# Nanobody substitutions at the surface of ThiS

Target, the sulfur carrier protein ThiS from Succinimonas: MKIQLNGKSVETGAGTLKALLETLPDLPEHYAVALNDEIIPKERLNAAELHEGDAVEVFSFMAGGAF

Starting nanobody: QVQLVESGGGLVQAGGSLRLSCAASGRTFSIKAMGWFRQAPGKEREIVGAIRVRFGFTYYADSVRGRVTISRDYAQNTVYLQMNSLKPEDTAVYYCAALLVVDLYGIDKPGRYDYWGQGTQVTVSS

Modelled complex:
Amino acid sequence: MKIQLNGKSVETGAGTLKALLETLPDLPEHYAVALNDEIIPKERLNAAELHEGDAVEVFSFMAGGAF
Amino acid sequence: QVQLVESGGGLVQAGGSLRLSCAASGRTFSIKAMGWFRQAPGKEREIVGAIRVRFGFTYYADSVRGRVTISRDYAQNTVYLQMNSLKPEDTAVYYCAALLVVDLYGIDKPGRYDYWGQGTQVTVSS
């Protein structure tokens, strides 16, 4: 399927956010994921299904962010 | 197609406070993050902090951590930098910048930002 990942069109066979993230090299220890402008907490990544045209953002928390 | 205008700079005594504003206009819904940078004479432009505007997540450089706060007025497309306990070392031109695409790297590098304001001078006297 074709999705948007950090503003770039990519082809993926991943069916969930968790599967997509496992394909990414060098994920930092602290990051956030948004699916279609909604933050997806880590405990829901394996239940978050991907569909054609979904927008996924994976970005790092900054050191000054919430604890 | 984004314009950024900083305001609120000026002269303040050490230990004082100042609030900078960055008003955005144009295609503001395209902005994913706003960064505050500063440049002192003879130094490179460095990040002060950033905000992920939709989600409100903030980042602060270690040199200012605990003394600055970034906030937003979503309705006015304005981001603020509240600076407290100011030191003479904080003297610089302060810039706001807009980032249209976020990723896992490089939010602290000025070259990644797509739009810049003109800058506002902050001078902290001893």
């Amino acid at each position: 399927m074709k999705i948007q990942l950090n503003g770039k069109s990519v082809e993926t066979g991943a069916g969930t956010l968790k599967a997509l993230l496992e394909t990414l090299p060098d994920l930092p220890e602290h990051y956030a994921v948004a699916l279609n402008d909604e933050i997806i907490p880590k405990e829901r990544l394996n239940a978050a299904e991907l569909h054609e045209g979904d927008a996924v953002e994976v970005f790092s928390f900054m050191a000054g962010g919430a604890f | 197609q984004v314009q950024l205008v900083e305001s609120g700079g000026g002269l303040v005594q050490a230990g004082g406070s100042l609030r900078l504003s960055c008003a955005a206009s144009g295609r503001t819904f395209s902005i994913k993050a706003m960064g505050w940078f500063r440049q002192a004479p003879g130094k490179e432009r460095e990040i002060v902090g950033a905000i992920r505007v939709r989600f409100g997540f903030t980042y602060y450089a270690d040199s200012v951590r605990g003394r600055v706060t970034i906030s937003r007025d979503y309705a006015q497309n304005t981001v603020y930098l509240q600076m407290n306990s100011l030191k003479p070392e904080d003297t610089a031109v302060y810039y706001c910048a807009a980032l249209l695409v976020v990723d896992l790297y490089g939010i602290d590098k000025p070259g990644r930002y797509d739009y810049w304001g003109q800058g506002t001078q902050v001078t902290v006297s001893s």

The site centers on target strand residues A34, E57, V58 and F59, bordered by loops carrying P28, D37, I39 and F61 to A63. The starting nanobody covers its hydrophobic parts with CDR2 and CDR3, while its K32 and R52 form salt bridges with target E57.

All structures and outcomes here are model predictions, and experiments might show something different. Each chain is numbered sequentially, without an antibody numbering scheme. Substitutions are always in the nanobody, and each design is compared with its parent, the best design so far.

## Around target E57

The first design combines R52H, L100K and I107V. Besides its salt bridge, R52 packs against target F59; L100 has no stable contact, and I107 grazes target M62. The set is predicted to boost binding and becomes the parent. H52 gives up the salt bridge and rests on target F59 and F61, while K100 stays out of contact. Nanobody V107, A50, Y59 and V102 also gain target F61, so better burial of that ring may explain the shared gain.

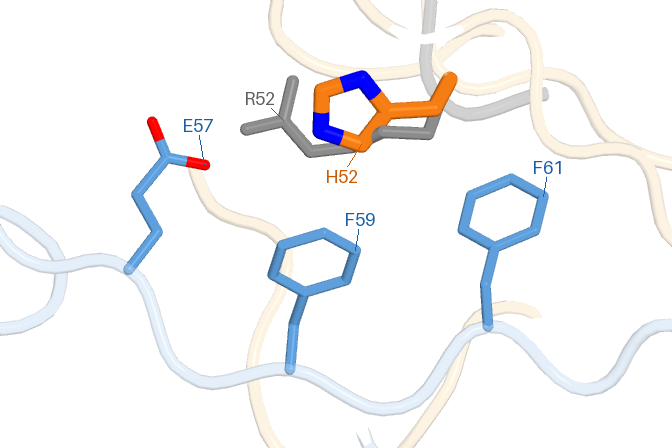
R52H beside target E57, F59 and F61, with the old side chain in gray, the new one in orange and target residues in blue. Throughout, dashed lines are the polar contacts of just the one model drawn; a bond that most other predictions lack is treated as absent in the text.

K32S shortens the CDR1 lysine that pairs with target E57. It is predicted to be harmless but no improvement, so the parent stays. S32 hardly reaches the glutamate, but nanobody R54 leaves target D37 to take over the salt bridge, which may compensate.

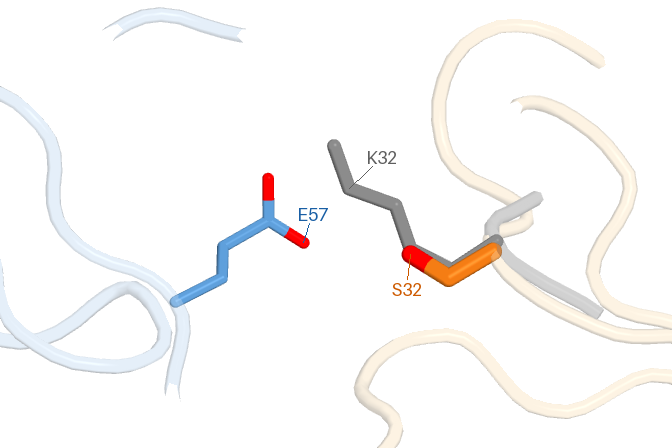
K32S near target E57.

## CDR2 and the patch at target I39

F55V, Y59V and D108N come together. F55 lies across target A34, D37, I39 and F59, nanobody Y59 covers target F61, M62 and A63, and D108 has no lasting contact. The design scores below the parent and is dropped. With no reliable pose, the cause is uncertain, though replacing two interface rings with valines plausibly costs packing.

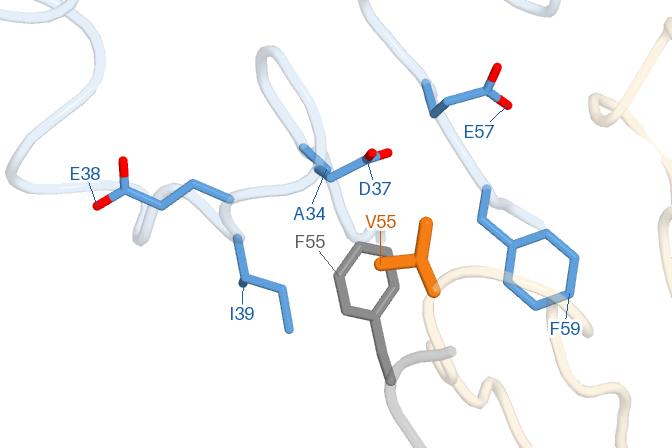
F55V with target A34, D37, I39 and F59.

The next design joins F55Y, on the same patch, to V101I and V102T in CDR3. V101 brushes target N6, and V102 packs on target F59 and F61. It scores level with the parent and is not kept. Y55 retains the phenylalanine's packing and hydrogen-bonds to the backbone of target D37, I101 leans on target N6, and T102 hydrogen-bonds to target E57. Losing the K32 salt bridge and some packing on target F61 may offset these additions.

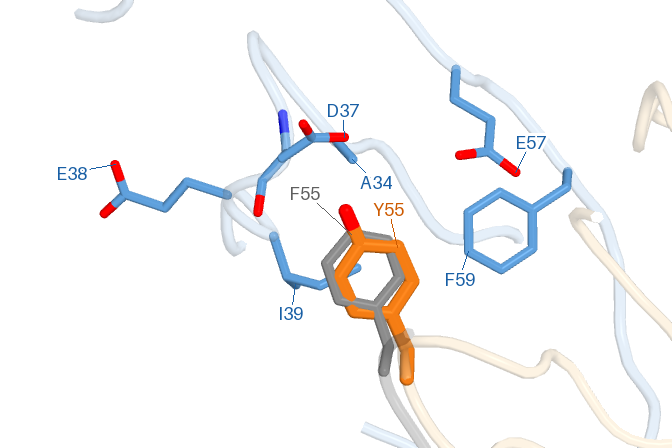
F55Y with target A34, D37, I39 and F59.

F55L alone puts a branched aliphatic side chain in place of the ring over target A34, D37, I39 and F59. It is predicted to diminish binding and is discarded. L55 still touches target D37 and F59 but misses A34 and I39. Given the tolerance of tyrosine, the patch seems to need an aromatic ring's breadth.

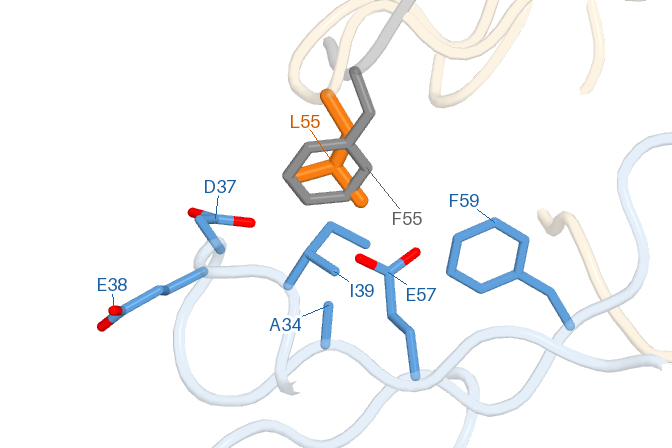
F55L with target A34, D37, I39 and F59.

## CDR3 and the target segment from V58 to A63

V102S, D103T and L104F alter consecutive residues. V102 sits on target F59 and F61, D103 pairs backbone to backbone with target S60, and L104 nestles among target L27, P28, V58 and F59. The combination is predicted to be harmful and is set aside. T103 preserves the pairing, and F104 extends to target L24. S102 hydrogen-bonds to target N6 and E57 but leaves both aromatic rings, a possible cost that this design cannot isolate.

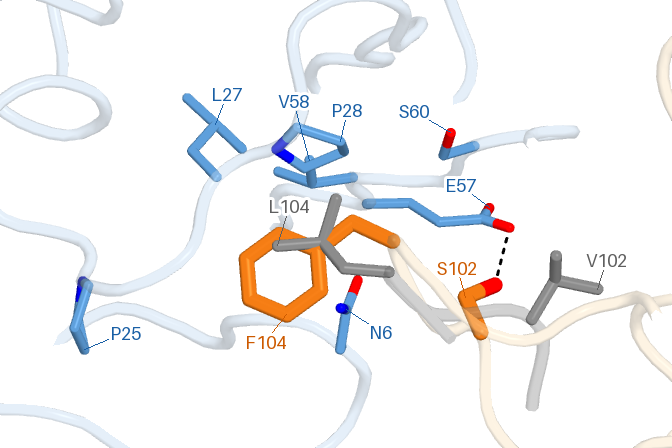
L104F and V102S with target N6, L27, P28, E57 and V58.

F57L and L104A shrink two hydrophobic residues. Nanobody F57 covers target I39, F59 and F61, while L104 occupies the pocket by target L27 and P28. Predicted binding is essentially unchanged, and the parent stands. L57 trades target I39 for M62 and A63. A104 loses target L27 but forms a backbone hydrogen bond with V58, and nanobody Y105 picks up L27, perhaps making up for the smaller side chain.

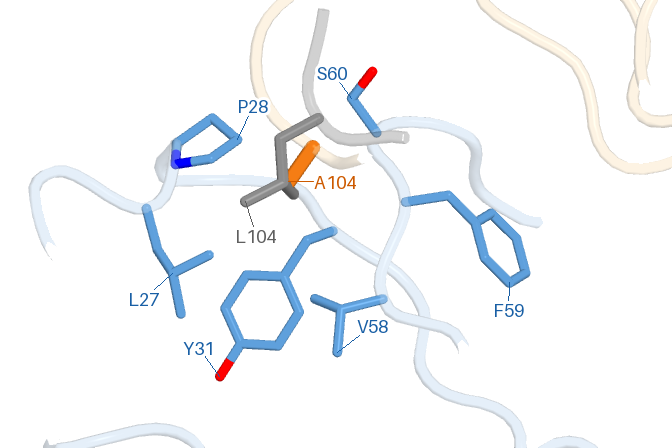
L104A with target L27, P28, V58 and F59.

V102A trims the valine on target F59 and F61, while D108Y enlarges a residue with no consistent contact. This pair scores below the parent and goes no further. The model finds no dependable pose, so lost packing at 102 cannot be separated from added bulk at 108.

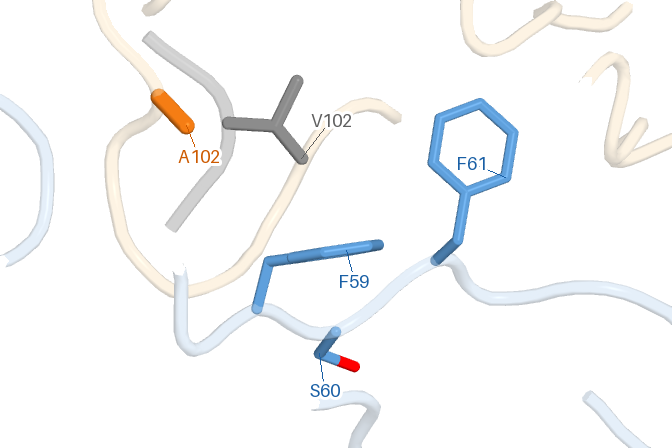
V102A laid onto the parent's pose, with target F59, S60 and F61.

Y59E and G106E introduce two glutamates. Nanobody Y59 lies on target F61, M62 and A63, and G106 skims target S60 and M62. The pair is predicted to diminish binding sharply and is rejected. The pose is again unresolved, but placing carboxylates against this largely nonpolar stretch could be costly, as could crowding the space beside the glycine.

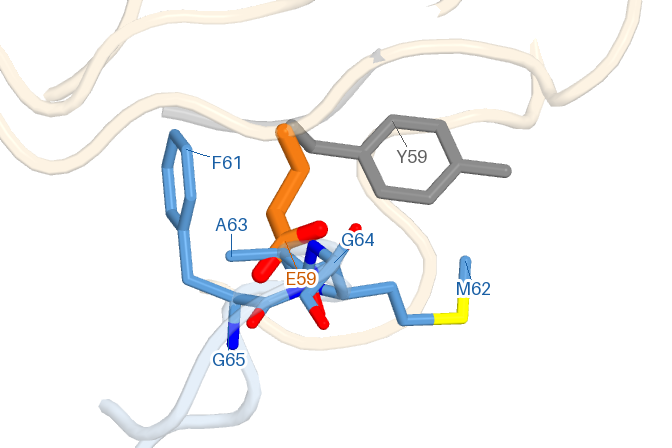
Y59E laid onto the parent's pose, with target F61, M62 and A63.

Y59G removes that same tyrosine side chain, and V107M lengthens the valine resting on target F61. Together they are predicted to be helpful, and this design becomes the parent. G59 only grazes target F61 and F67, but M107 spans target F59 and F61 and pairs with the F61 backbone. Framework residues I47 and R65 now reach target F67. The glycine may make room for the target's tail to settle against CDR3, although neither substitution is tested alone.

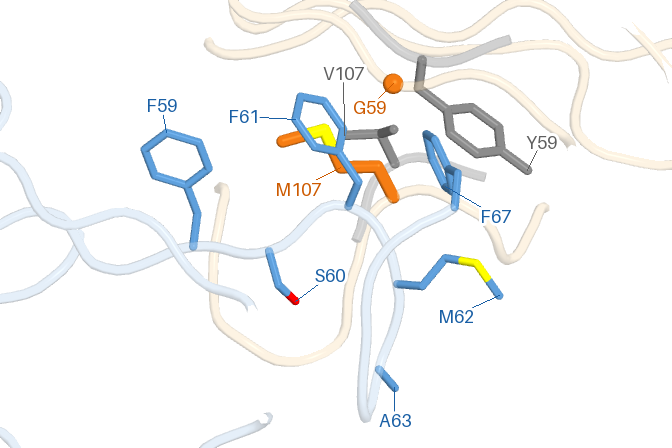
V107M and Y59G with target F59, F61, M62 and F67.

F57H and V102Q make two hydrophobic positions more polar. Nanobody F57 contacts target I39, F59 and F61, and V102 now packs on target E57 and F59. The design scores far below the parent, which is retained. The pose shifts: H57 loses target F61, Q102 turns to target N6, and nanobody D103 no longer pairs with target S60. Polar groups probably suit this hydrophobic center poorly, but either substitution could be responsible.

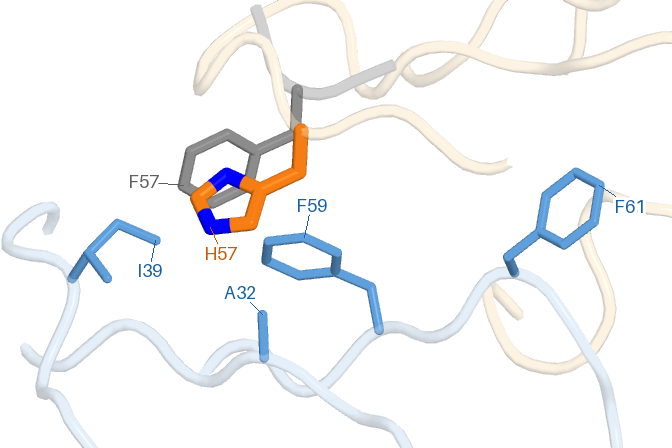
F57H with target A32, I39, F59 and F61.

## The pocket by target L27 and P28

G59S, L104R and D108V follow. G59 lightly touches target F61 and F67, and L104 contacts target L27, P28, Y31, V58 and F59. In this parent, D108 pairs with the backbone of target F61 and packs on M62 and F67. The set is predicted to be harmful and is not adopted. In a shifted pose, S59 meets target M62 and V108 loses steady contact. R104 hydrogen-bonds to the backbone of target P25 but gives up most of the leucine's packing, suggesting that a charge fits this pocket badly.

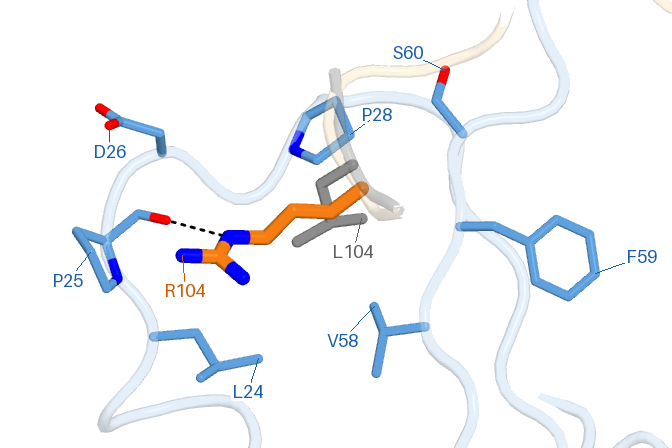
L104R with target P25, P28, V58 and F59.

V102S and L104F return, this time with R54K. R54 forms a salt bridge with target D37, V102 rests on target E57 and F59, and L104 sits in its pocket. The design scores below the parent and is dropped. K54 keeps the salt bridge, but S102 moves to target N6, F104 leaves the pocket for target N6 and F59, and the D103 pairing with target S60 breaks. Both designs containing V102S and L104F lose ground, without showing which matters more.

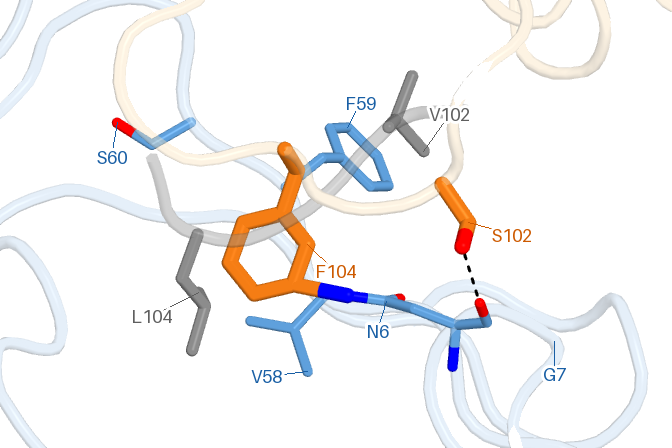
L104F and V102S with target N6, V58, F59 and S60, the parent laid onto the new pose.

L104W alone replaces the leucine among target L27, P28, Y31, V58 and F59. It is predicted to boost binding greatly and gives the new parent. W104 packs against target L24, L27, P28 and V58, and its side chain hydrogen-bonds to the backbone of P25. Phenylalanine can reach L24 and arginine can bond to P25, but the indole offers both a broad nonpolar face and an NH donor, which likely explains its advantage.

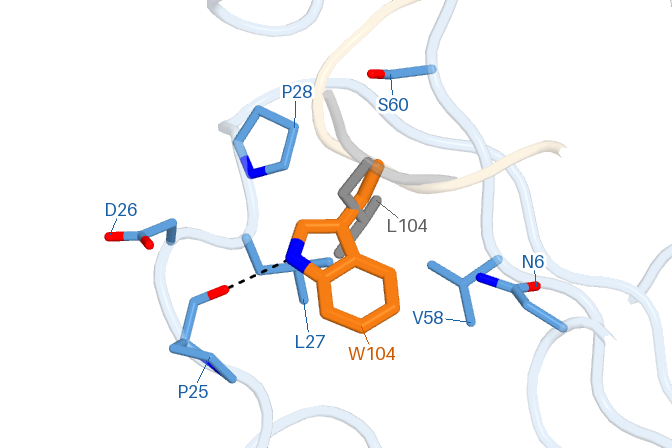
L104W with target P25, L27, P28, V58 and S60.

## Around target F59, S60 and F61

I51F, G59M and V102L all add bulk. I51 and G59 make only glancing contact near target F61, while V102 packs on target E57 and F59 and hydrogen-bonds through its backbone to N6. The design scores well below the parent, a large loss, and is discarded. F51 remains peripheral, M59 packs on target F61 and M62, and L102 keeps the valine's contacts. Nanobody F55 loses target F59, and W104 loses its backbone bond to target S60. Crowding is possible, but these contacts do not readily explain so large a drop.

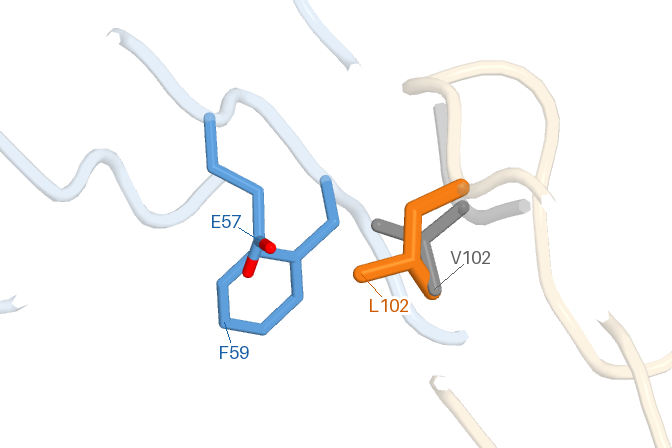
V102L with target E57 and F59.

F57L now appears alone, replacing the ring on target I39, F59 and F61. It is predicted to be harmless, with no gain, and the parent is kept. L57 touches the same residues, so hydrophobic bulk seems sufficient here, unlike at position 55.

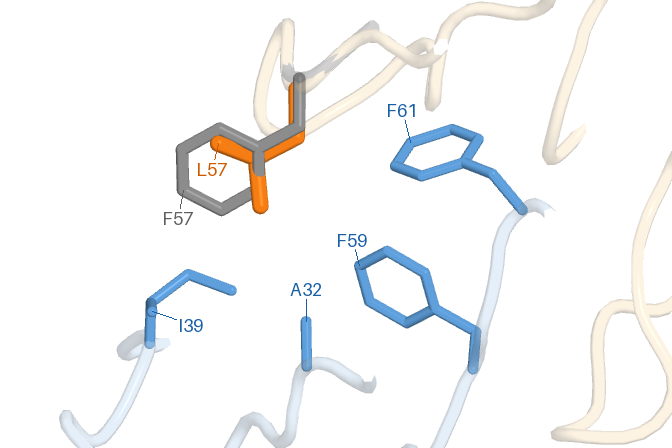
F57L with target A32, I39, F59 and F61.

D103N, G106S and D108E are chemically modest changes in CDR3. The backbones of D103 and G106 hydrogen-bond to target S60, while D108 bonds to the backbones of target F61 and A63 and packs on M62 and A63. The set is predicted to diminish binding and is not carried forward. N103 keeps its pairing and adds a bond to target N6, but S106 and E108 lose stable contact. The loop's fit may depend on glycine's flexibility, aspartate's shorter reach, or both.

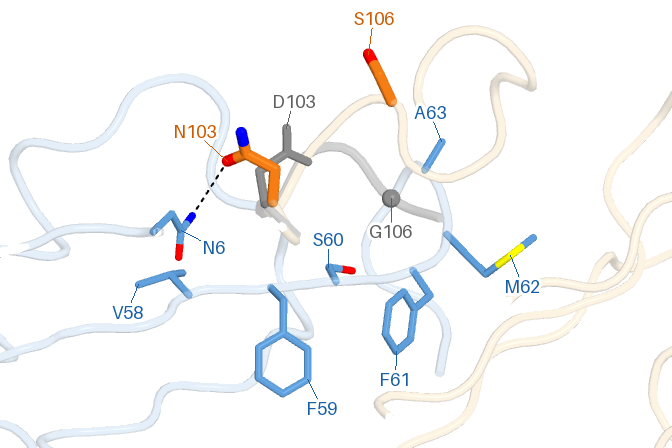
D103N and G106S with target N6, S60, F61 and M62.

## What ThiS asks of a binder

The best design carries R52H, Y59G, L100K, L104W and I107M. It scores far above the start, with a confidently modelled interface.

Its sequence: QVQLVESGGGLVQAGGSLRLSCAASGRTFSIKAMGWFRQAPGKEREIVGAIHVRFGFTGYADSVRGRVTISRDYAQNTVYLQMNSLKPEDTAVYYCAALKVVDWYGMDKPGRYDYWGQGTQVTVSS

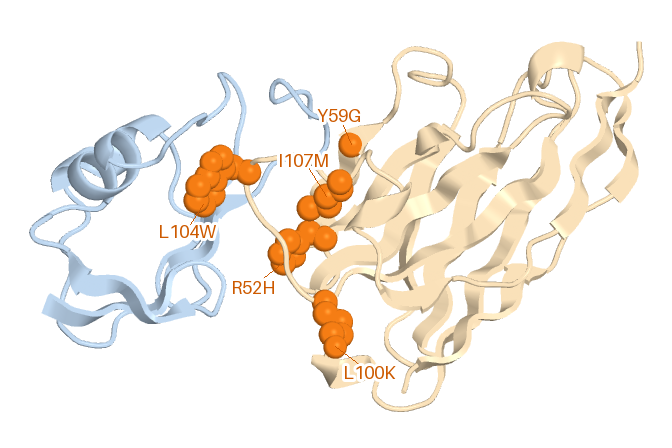
The final complex, with the target in pale blue, the nanobody in pale orange and side chains that differ from the start as orange spheres.

The predictions most clearly favor tryptophan at nanobody position 104, filling the pocket of target L24, L27, P28 and V58 while bonding to the P25 backbone. They also favor an aromatic ring at 55 over target A34 and I39, and phenylalanine or leucine at 57. H52, V102 and M107 help cover target F59 and F61, with G59 apparently leaving room, though the evidence for these comes from combined substitutions. Nanobody D103, G106 and D108 hold the target backbone from S60 to A63 and are worth preserving. The K32 salt bridge to target E57 appears dispensable.

The predictions argue against a smaller aliphatic residue at 55. More tentatively, they disfavor charge at 59, 104 or 106, histidine at 57, and added bulk around 51 and 59. No design that replaces V102 improves on its parent. Extra hydrogen bonds seem to pay best when the hydrophobic packing around them is preserved.